Designing a minibinder against molybdenum cofactor biosynthesis protein B

A proline at the start of a helix, just after a short glycine-serine turn, is the landmark of this site on molybdenum cofactor biosynthesis protein B from Planctomycetota. Near it are lysines, a helix bearing a leucine and glutamates, and a stretch of polar loops. The binder has 76 residues and meets this surface with two helices. All structures and binding outcomes here are computed from models of the complex, and none is measured.

Target sequence: MPTAAVITVSDSRSKGGAPDTGGPLAEEELRALGFEVTRRQVVPDEISAIRGAVSACRDAVDVIVTTGGTGVAPRDVTPEAVTPLCDRLLPGFGEIMRTGSFSKTPLSIISRGGAGVIGRTLVVMLPGSPKGVKDCLQLVGPAMKHVVKALAGQPMNCQGQPMI

Starting binder: GQKELNKLRDKSEEEYARKFEKAWKKGKKRRKKDPSPKVKDEVYDKLQEIYEEYEAKLAKDLEELEKKLRKESGGN

In silico complex, binder last:
């Protein structure tokens, strides 16, 4: 079963106490897609904090999902934090998230969400709104599963290496 | 200054988190009884309303506080 981490980007009480509002939504949708969510955390809208959390999860999970910080406001810095970490960008993810959401949410076109690959880990940057998380994960879910399989590589040989 | 703006953001987000958690718990109970896509959509519609109210109120409250702080600093 592929594994996932959820990183909520929110300036509120990122330390202790305050409930994570993005995590439960993303976790539910990821589980419905067949992912096991093994990590959840909240970080502030700061490049170093977001980048640190993403870097700590790379190669430890198959998918990292961020939620929040993808708009045009001055504090929205998730793309600036994550994009430089990626070995490759997957621009089709951002395209379908915007265009596939347009009929229900015309303002989807101002979102700066997207996806990339960091080592063996797929990173997907989602909006912060509840319907944004749900709709975007439904739109890109099949592609996420395919990318994770492609990054996991081939079945192992008879030298005792595990099969995919 | 920035300290007051940060306190307002924190308070507003705490209020949002409480409303979200209440609606999420109610939504989970409703969806346990009826797991249809229609009920899921209705639960997420309610959560979205709460999110939009929070964002609109925060944006308005921040604008008002910034104007007040500018007057207090003599920046008129």
């Amino acid at each position: 079963m592929p594994t996932a981490a959820v990183i909520t980007v929110s300036d509120s009480r990122s330390k202790g106490g305050a409930p994570d509002t993005g995590g439960p939504l993303a976790e539910e949708e990821l589980r419905a897609l067949g992912f096991e969510v093994t990590r959840r955390q909240v970080v502030p809208d700061e490049i170093s904090a977001i980048r640190g959390a993403v870097s700590a999860c790379r190669d430890a999970v198959d998918v990292i999902v961020t939620t929040g910080g993808t708009g045009v406001a001055p504090r929205d810095v998730t793309p600036e934090a994550v994009t430089p970490l990626c070995d490759r960008l997957l621009p089709g993810f951002g395209e379908i998230m915007r265009t596939g959401s347009f009929s229900k949410t015309p303002l989807s076109i101002i979102s700066r969400g997207g996806a990339g690959v960091i080592g063996r880990t797929l990173v997907v940057m989602l909006p912060g709104s509840p319907k944004g998380v749900k709709d975007c994960l439904q739109l890109v879910g099949p592609a996420m599963k395919h990318v994770v399989k492609a990054l996991a590589g081939q079945p192992m040989n008879c030298q005792g290496q595990p099969m995919i | 200054g920035q300290k007051e703006l940060n306190k307002l953001r924190d308070k507003s987000e705490e209020e949002y988190a409480r409303k979200f958690e209440k609606a999420w718990k109610k939504g989970k109970k409703r969806r346990k009884k009826d797991p249809s896509p229609k009920v899921k959509d209705e639960v997420y519609d309610k959560l979205q309303e709460i999110y939009e109210e929070y964002e609109a109120k925060l944006a308005k409250d921040l604008e008002e506080l910034e104007k007040k702080l500018r007057k207090e600093s003599g920046g008129n």

At the outset, the binder's first helix runs from the target's Ser10 and Ser12 past Pro19 and Thr21 to Leu25 and Glu28. Its second helix covers the landmark proline, Pro130, along with Lys131 and Lys134. Every substitution is in the binder, and each round is compared with the baseline, meaning the best design so far.

Round 1 makes Q48E in the second helix, where Gln48 lies against the target's Lys131 and hydrogen-bonds to its backbone. The variant is predicted to bind more tightly and becomes the baseline. Glu48 keeps those contacts and adds a hydrogen bond to the target's Ser129. A carboxylate probably suits this spot because the start of a helix offers free backbone NH groups and a partial positive charge.

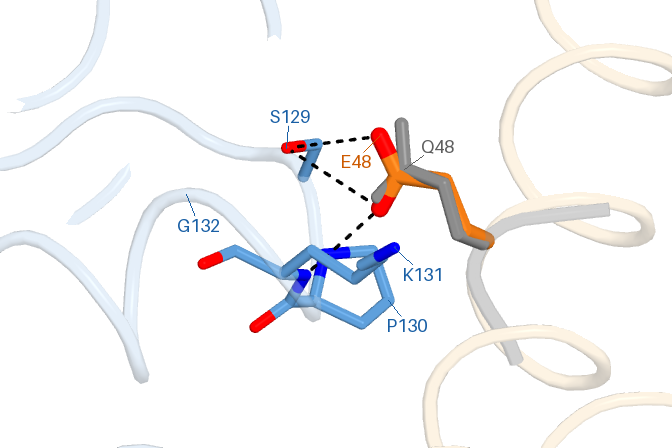
Q48E beside the target's Ser129, Pro130 and Lys131, with the old side chain gray, the new one orange and target residues blue. The close-ups each come from a single predicted structure, whose polar contacts are dashed; only those that persist from model to model count as bonds in the text.

Round 2 combines E13Q and Y44N. Glu13 hydrogen-bonds to the target's Ser10, while Tyr44 spans its Leu25, Pro130, Lys131 and Lys134 and hydrogen-bonds to Glu28. The pair scores far below the baseline. The model cannot place the binder reliably, so there are no new contacts to interpret. Losing the broad tyrosine ring is a plausible cause, but E13Q may contribute.

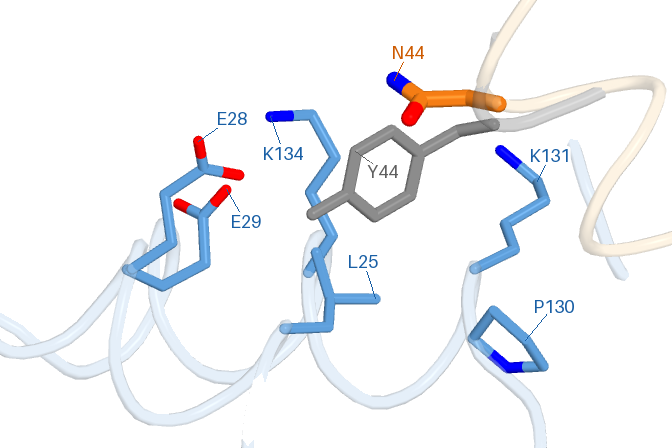
Y44N among the target's Leu25, Glu28, Pro130, Lys131 and Lys134.

Round 3 tries R18Y, at a first-helix arginine with no consistent target contact. This is predicted to impair binding. Tyr18 reaches the target's Ala18 and Pro19 and hydrogen-bonds to the Gly17 backbone, but the binder's Arg9 and Asp10 lose contacts with the loop at Asp11 and Arg13. The new contacts may come at the expense of the fit farther along the helix.

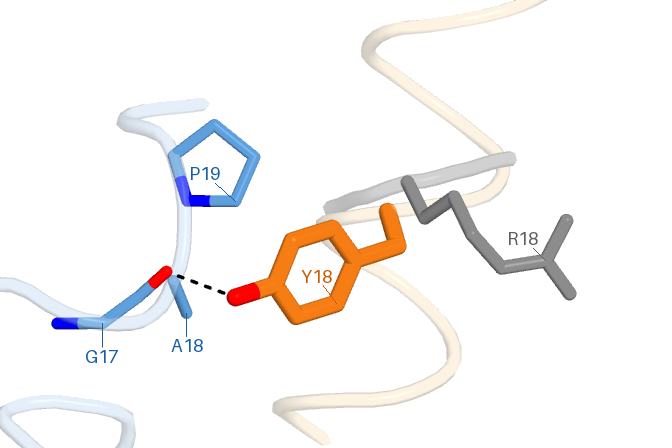
R18Y next to the target's Gly17, Ala18 and Pro19.

Round 4 is R31L, replacing an arginine that forms a salt bridge with the target's Glu28. The design is predicted to bind more weakly. Leu31 finds no lasting partner, and the binder's Lys40 also loses its bridge to Glu28, suggesting that this acidic edge is better met by positive charge.

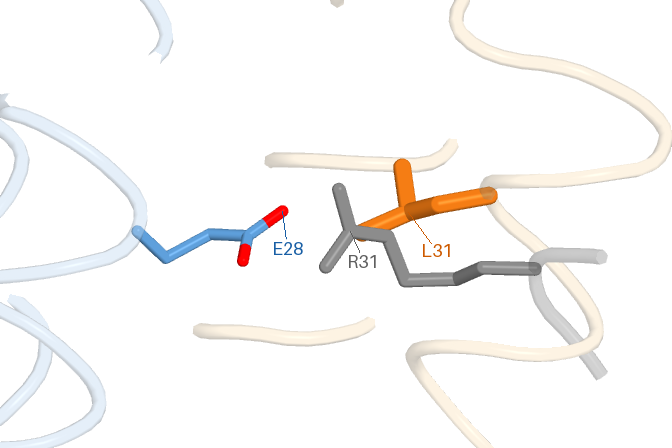
R31L opposite the target's Glu28.

Round 5 pairs D10S with E14A. Asp10 rests on the target's Arg13 and hydrogen-bonds to its backbone, while Glu14 only grazes the target's Ser14. Together they are predicted to improve binding, and both carry forward. Ser10 hydrogen-bonds to the backbone of the target's Asp11, as the binder's Glu13 now does too, and Ala14 lightly brushes Ser12 and Ala18. Smaller, neutral side chains may let the helix settle against this acidic loop, though neither substitution can be credited separately.

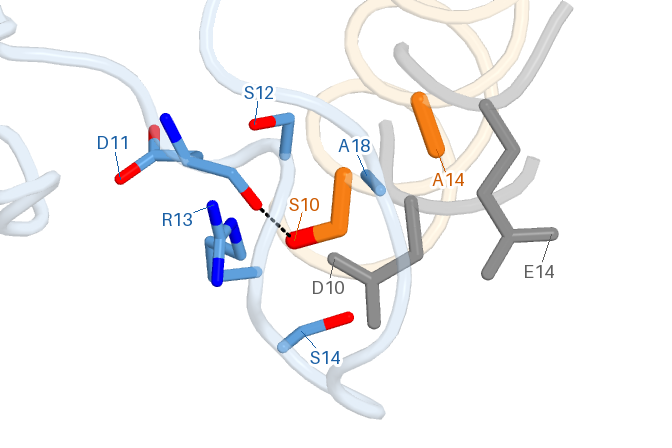
D10S and E14A along the target's Asp11, Ser12, Arg13 and Ser14.

Round 6 reverses a charge with K7E, at a lysine that has no regular contact with the target. The variant scores about level with the baseline and is not kept. Glu7 also stays clear of the target, which likely explains the indifference, although the binder's Ser10 picks up a hydrogen bond to the target's Ser14.

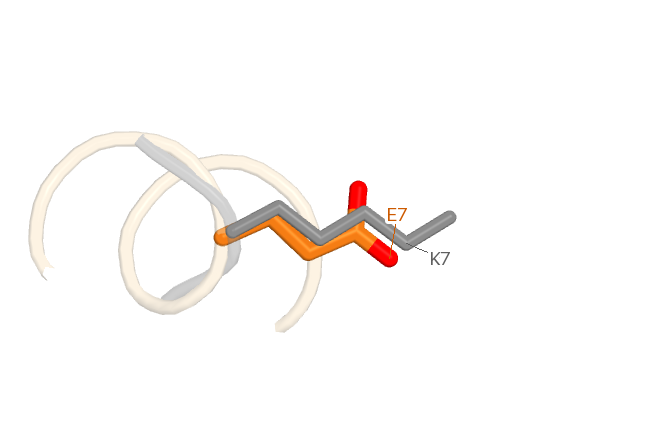
K7E, with no target residue near enough to be drawn.

Round 7 introduces F20N in the first helix, where Phe20 lies across the target's Thr21, Pro24 and Leu25. Predicted binding is worse. Asn20 reaches only Thr21, and the binder's Tyr44 loses its hydrogen bond to Glu28. The shorter side chain seems unable to cover the same nonpolar patch.

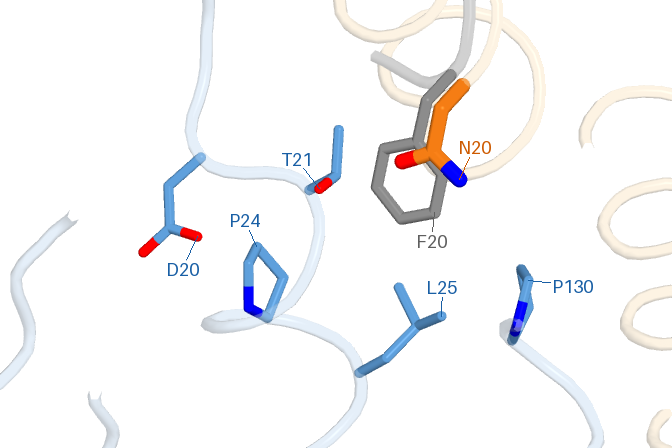
F20N facing the target's Thr21, Pro24 and Leu25.

Round 8 brings together R18Y and F20L. Arg18 now just skims the target's Pro19, and Phe20 covers Thr21, Pro24 and Leu25. This design is predicted to bind much more weakly. Tyr18 sits on Ala18 and Pro19, while Leu20 touches Thr21 and Pro130 but misses Pro24 and Leu25. Hydrogen bonds to the target's Asp11 backbone also disappear. Since R18Y was unfavorable alone, the leucine's share of the loss is uncertain.

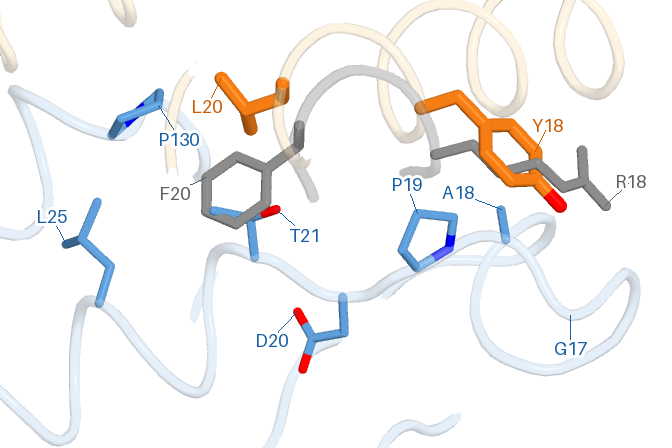
F20L and R18Y near the target's Ala18, Pro19, Thr21, Leu25 and Pro130.

Round 9 makes E13D and K28L. Glu13 hydrogen-bonds to the target's Ser10 and to the backbone of Asp11 and Ser12, close to the like charges of Asp11 and Asp45. Lys28 has no stable contact. The result scores above the baseline and replaces it, with both substitutions retained. Asp13 keeps the Asp11 backbone bond, loses the others and remains near both acids, while Leu28 stays off the target. The binder's Ser10 gains a bond to the target's Ser14. A shorter side chain may fit the loop better, but the contacts do not clearly explain the gain or assign it to either change.

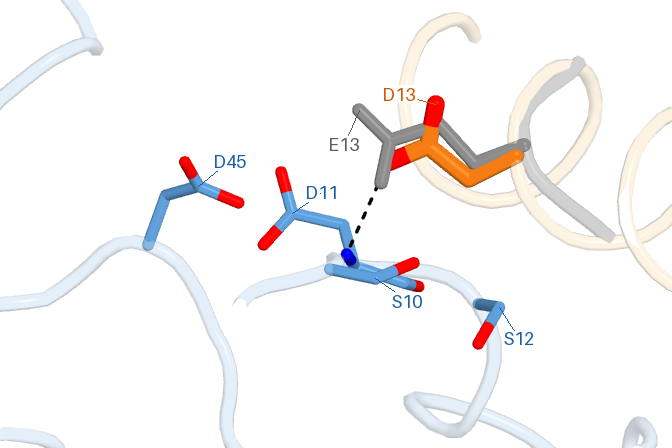
E13D beside the target's Ser10, Asp11, Ser12 and Asp45.

Round 10 tests R18T with E21S. Arg18 is at the fringe of the target's Pro19, and Glu21 leans against that proline. Predicted binding is essentially unchanged, so the baseline stands. Thr18 and Ser21 reproduce those contacts, suggesting that neither long, charged side chain is needed there.

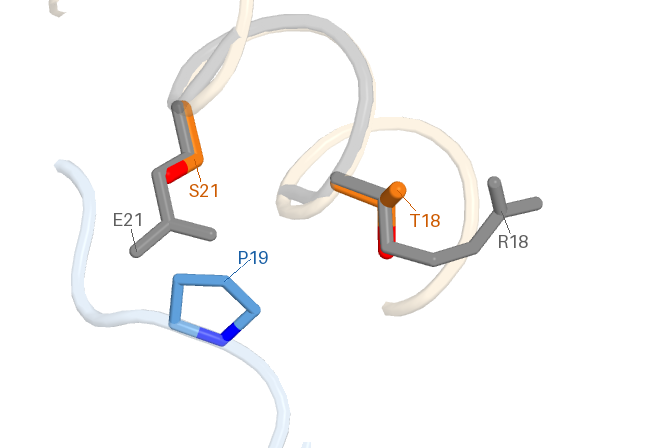
E21S and R18T around the target's Pro19.

Round 11 combines A14K and L47I. Ala14 sits against the target's Ser12, and Leu47 against Pro130. The pair is predicted to impair binding severely. Lys14 leaves Ser12 and hardly reaches Gly16, and the binder's Ser10 and Asp13 lose their bonds to the Asp11 backbone. Ile47 still contacts Pro130. Lysine may be too long for the close approach to the loop, although the altered branching at 47 could also matter.

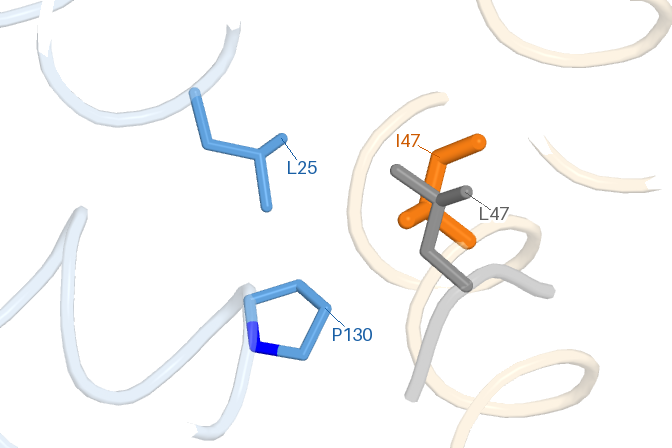
L47I next to the target's Leu25 and Pro130.

Round 12 makes F20W and Y44L. In this baseline both original rings touch the target's Leu25, with Phe20 also on Thr21 and Tyr44 on Pro130, Lys131, Lys134 and Glu28. The variant is predicted to bind worse. Trp20 contacts Thr21 and Pro24, and Leu44 keeps the proline and lysines but cannot hydrogen-bond to Glu28. Neither reaches Leu25, which may be their shared weakness.

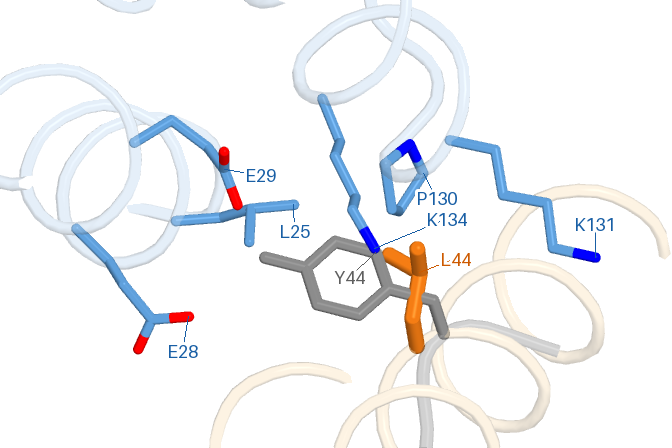
Y44L among the target's Leu25, Glu28, Pro130, Lys131 and Lys134.

Round 13 tries F20I alone, at the ring resting on the target's Thr21 and Leu25. It scores well below the baseline, a large loss. Ile20 scarcely meets Thr21 and misses Leu25, and the binder's Ser10 loses its hydrogen bonds to the loop. Hydrophobicity alone appears insufficient here, since a short, branched side chain lacks the ring's reach.

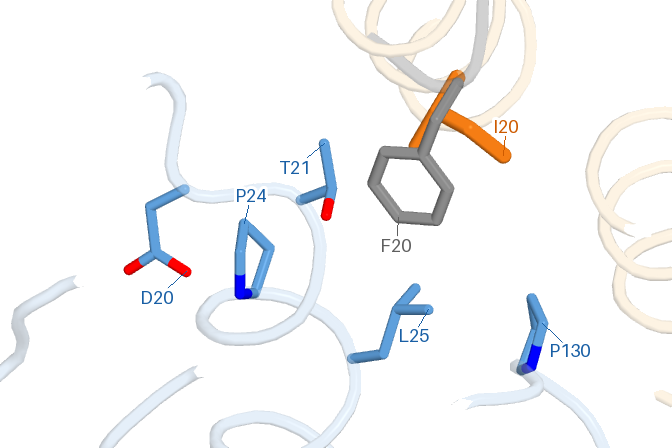
F20I opposite the target's Thr21, Pro24 and Leu25.

Round 14 pairs Y16A with F20M. Both original rings contact the target's Thr21, and Phe20 extends to Leu25. The design is predicted to bind far worse. Ala16 no longer engages the target, while Met20 touches Thr21 and Pro130 but not Leu25. Stripping aromatic cover from around Thr21 is a likely cause, though the effect of Y16A itself is not isolated.

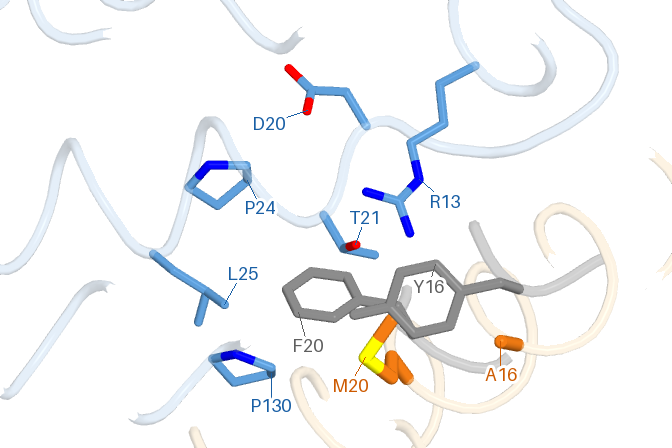
F20M and Y16A around the target's Thr21, Leu25 and Pro130.

Round 15 applies F20S and Y44W to the two rings that share the target's Leu25, with Thr21 on one side and Pro130 on the other. Predicted binding is much weaker. Ser20 retains only Thr21. Trp44 spreads over Leu25, Glu28, Glu29, Pro130 and Lys134, but gives up Lys131 and the hydrogen bond to Glu28. The larger ring apparently cannot offset the small residue at 20, and may carry its own cost.

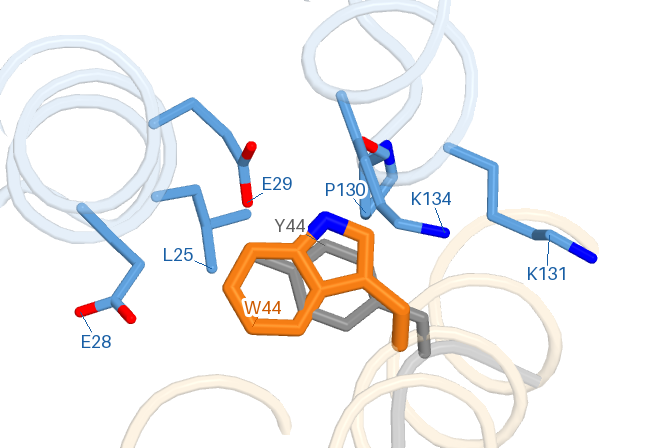
Y44W against the target's Leu25, Glu28, Glu29, Pro130 and Lys134.

Round 16 is Y51T, in the second helix, where Tyr51 lies along the target's Gly128, Ser129 and Pro130. The substitution is predicted to impair binding greatly. Thr51 touches only Pro130, the binder shifts position, and its Arg9 and Ser10 lose target contacts. Glycine leaves the backbone open to a flat ring, so the tyrosine probably helps set the orientation of the whole binder.

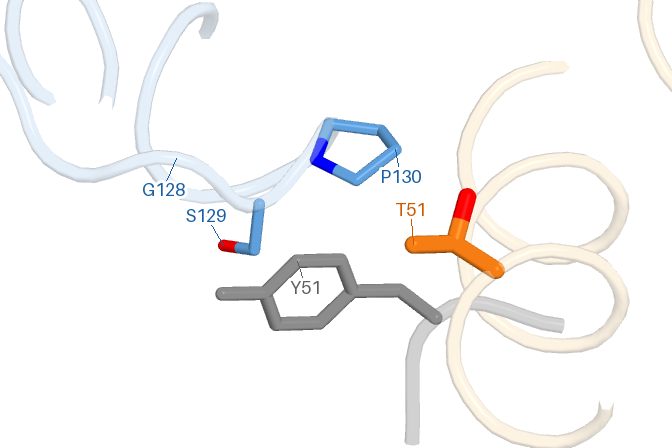
Y51T at the target's Gly128, Ser129 and Pro130.

Round 17 makes F20M on its own, replacing the ring on the target's Thr21 and Leu25. This scores far below the baseline. Met20 holds only Thr21, and the binder's Ser10 loses its loop hydrogen bonds. A flexible chain seems a poor stand-in for the ring, and this substitution could account for much of the loss in round 14.

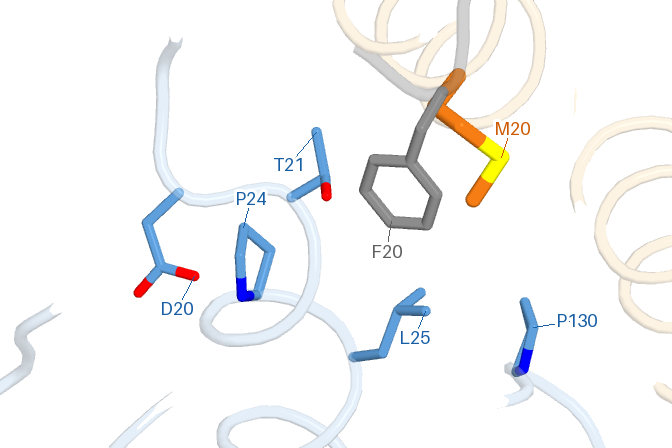
F20M near the target's Thr21, Pro24 and Leu25.

Round 18 joins R18Y and F20H. Arg18 makes glancing contact with the target's Pro19, and Phe20 bridges Thr21 and Leu25. The variant is predicted to bind more weakly. His20 keeps both partners and adds a hydrogen bond to the Thr21 backbone, while Tyr18 lies on Ala18 and Pro19. The binder's Ser10 and Ala14 lose some contact with the loop. Histidine may mimic the original ring reasonably well, but R18Y obscures its effect.

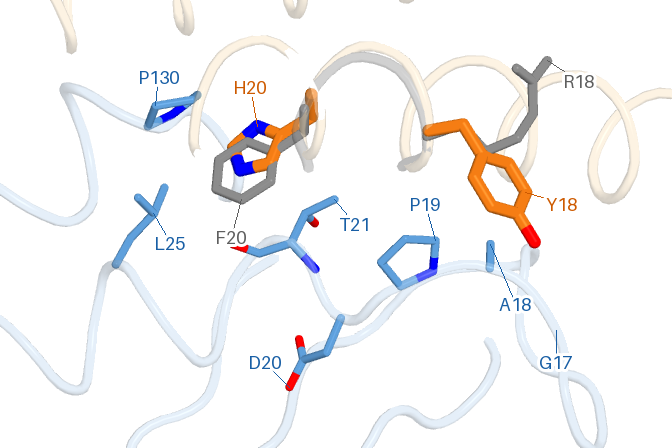
F20H and R18Y alongside the target's Ala18, Pro19, Thr21 and Leu25.

Round 19 makes A17L and F20L. Ala17 fits against the target's Pro19, and Phe20 against Thr21 and Leu25. The pair is predicted to bind much worse. The leucines make only faint contact with Pro19 and Thr21, respectively, and the binder's bonds to the Asp11 backbone are lost. Extra bulk at 17 may hold the helix away while leucine underfills position 20.

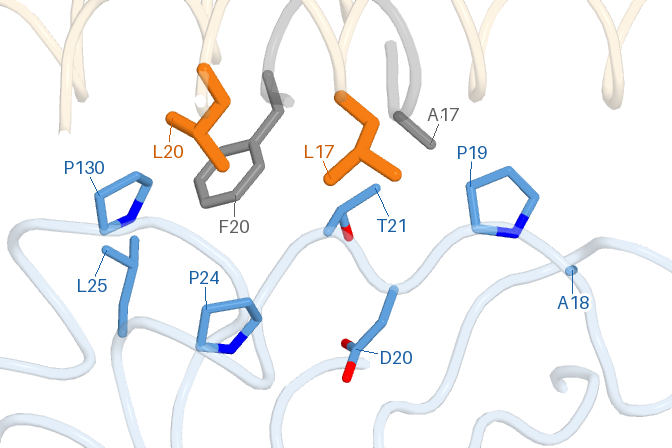
F20L and A17L by the target's Pro19, Thr21 and Leu25.

The best design overall comes from round 9 and carries D10S, E13D, E14A, K28L and Q48E. It is predicted to bind far better than the starting binder, and its interface is modelled with confidence.

Final binder: GQKELNKLRSKSDAEYARKFEKAWKKGLKRRKKDPSPKVKDEVYDKLEEIYEEYEAKLAKDLEELEKKLRKESGGN

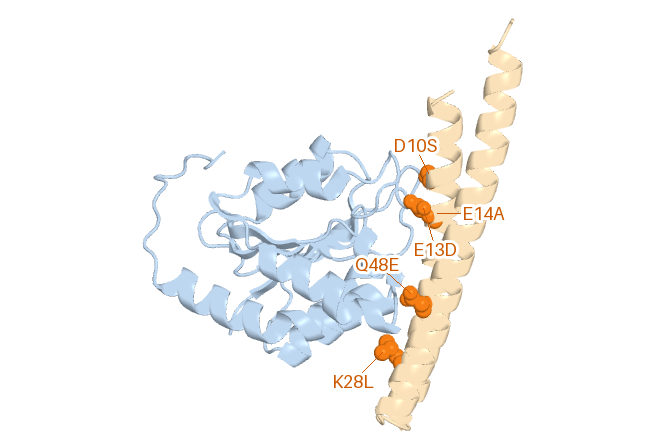
The final complex, with the target pale blue, the binder pale orange and the side chains that differ from the start shown as orange spheres.

For this target, the predictions favor flat aromatic side chains over the Leu25 and Pro130 region. The clearest cases are binder Phe20, which bridges Thr21 and Leu25, and Tyr51, which covers the turn at Gly128. Tyr44 also looks worth keeping, though it was only changed alongside other positions. Binder Tyr16 and Leu47 round out this packing, as does Trp24, which was never varied. Around that core, the models prefer glutamate at 48 for the target's Ser129 and Lys131 backbone, and arginine at 31 for its Glu28.

Along the target's loops, the favored designs have compact side chains, namely Ser10, Asp13, Ala14 and Ala17, although the evidence comes from paired substitutions. Binder positions 7, 18 and 21 tolerate the polar replacements tried. The predictions argue against tyrosine at 18, against trading the rings at 20 or 51 for nonaromatic side chains and, less certainly, against added bulk at 14 or 17.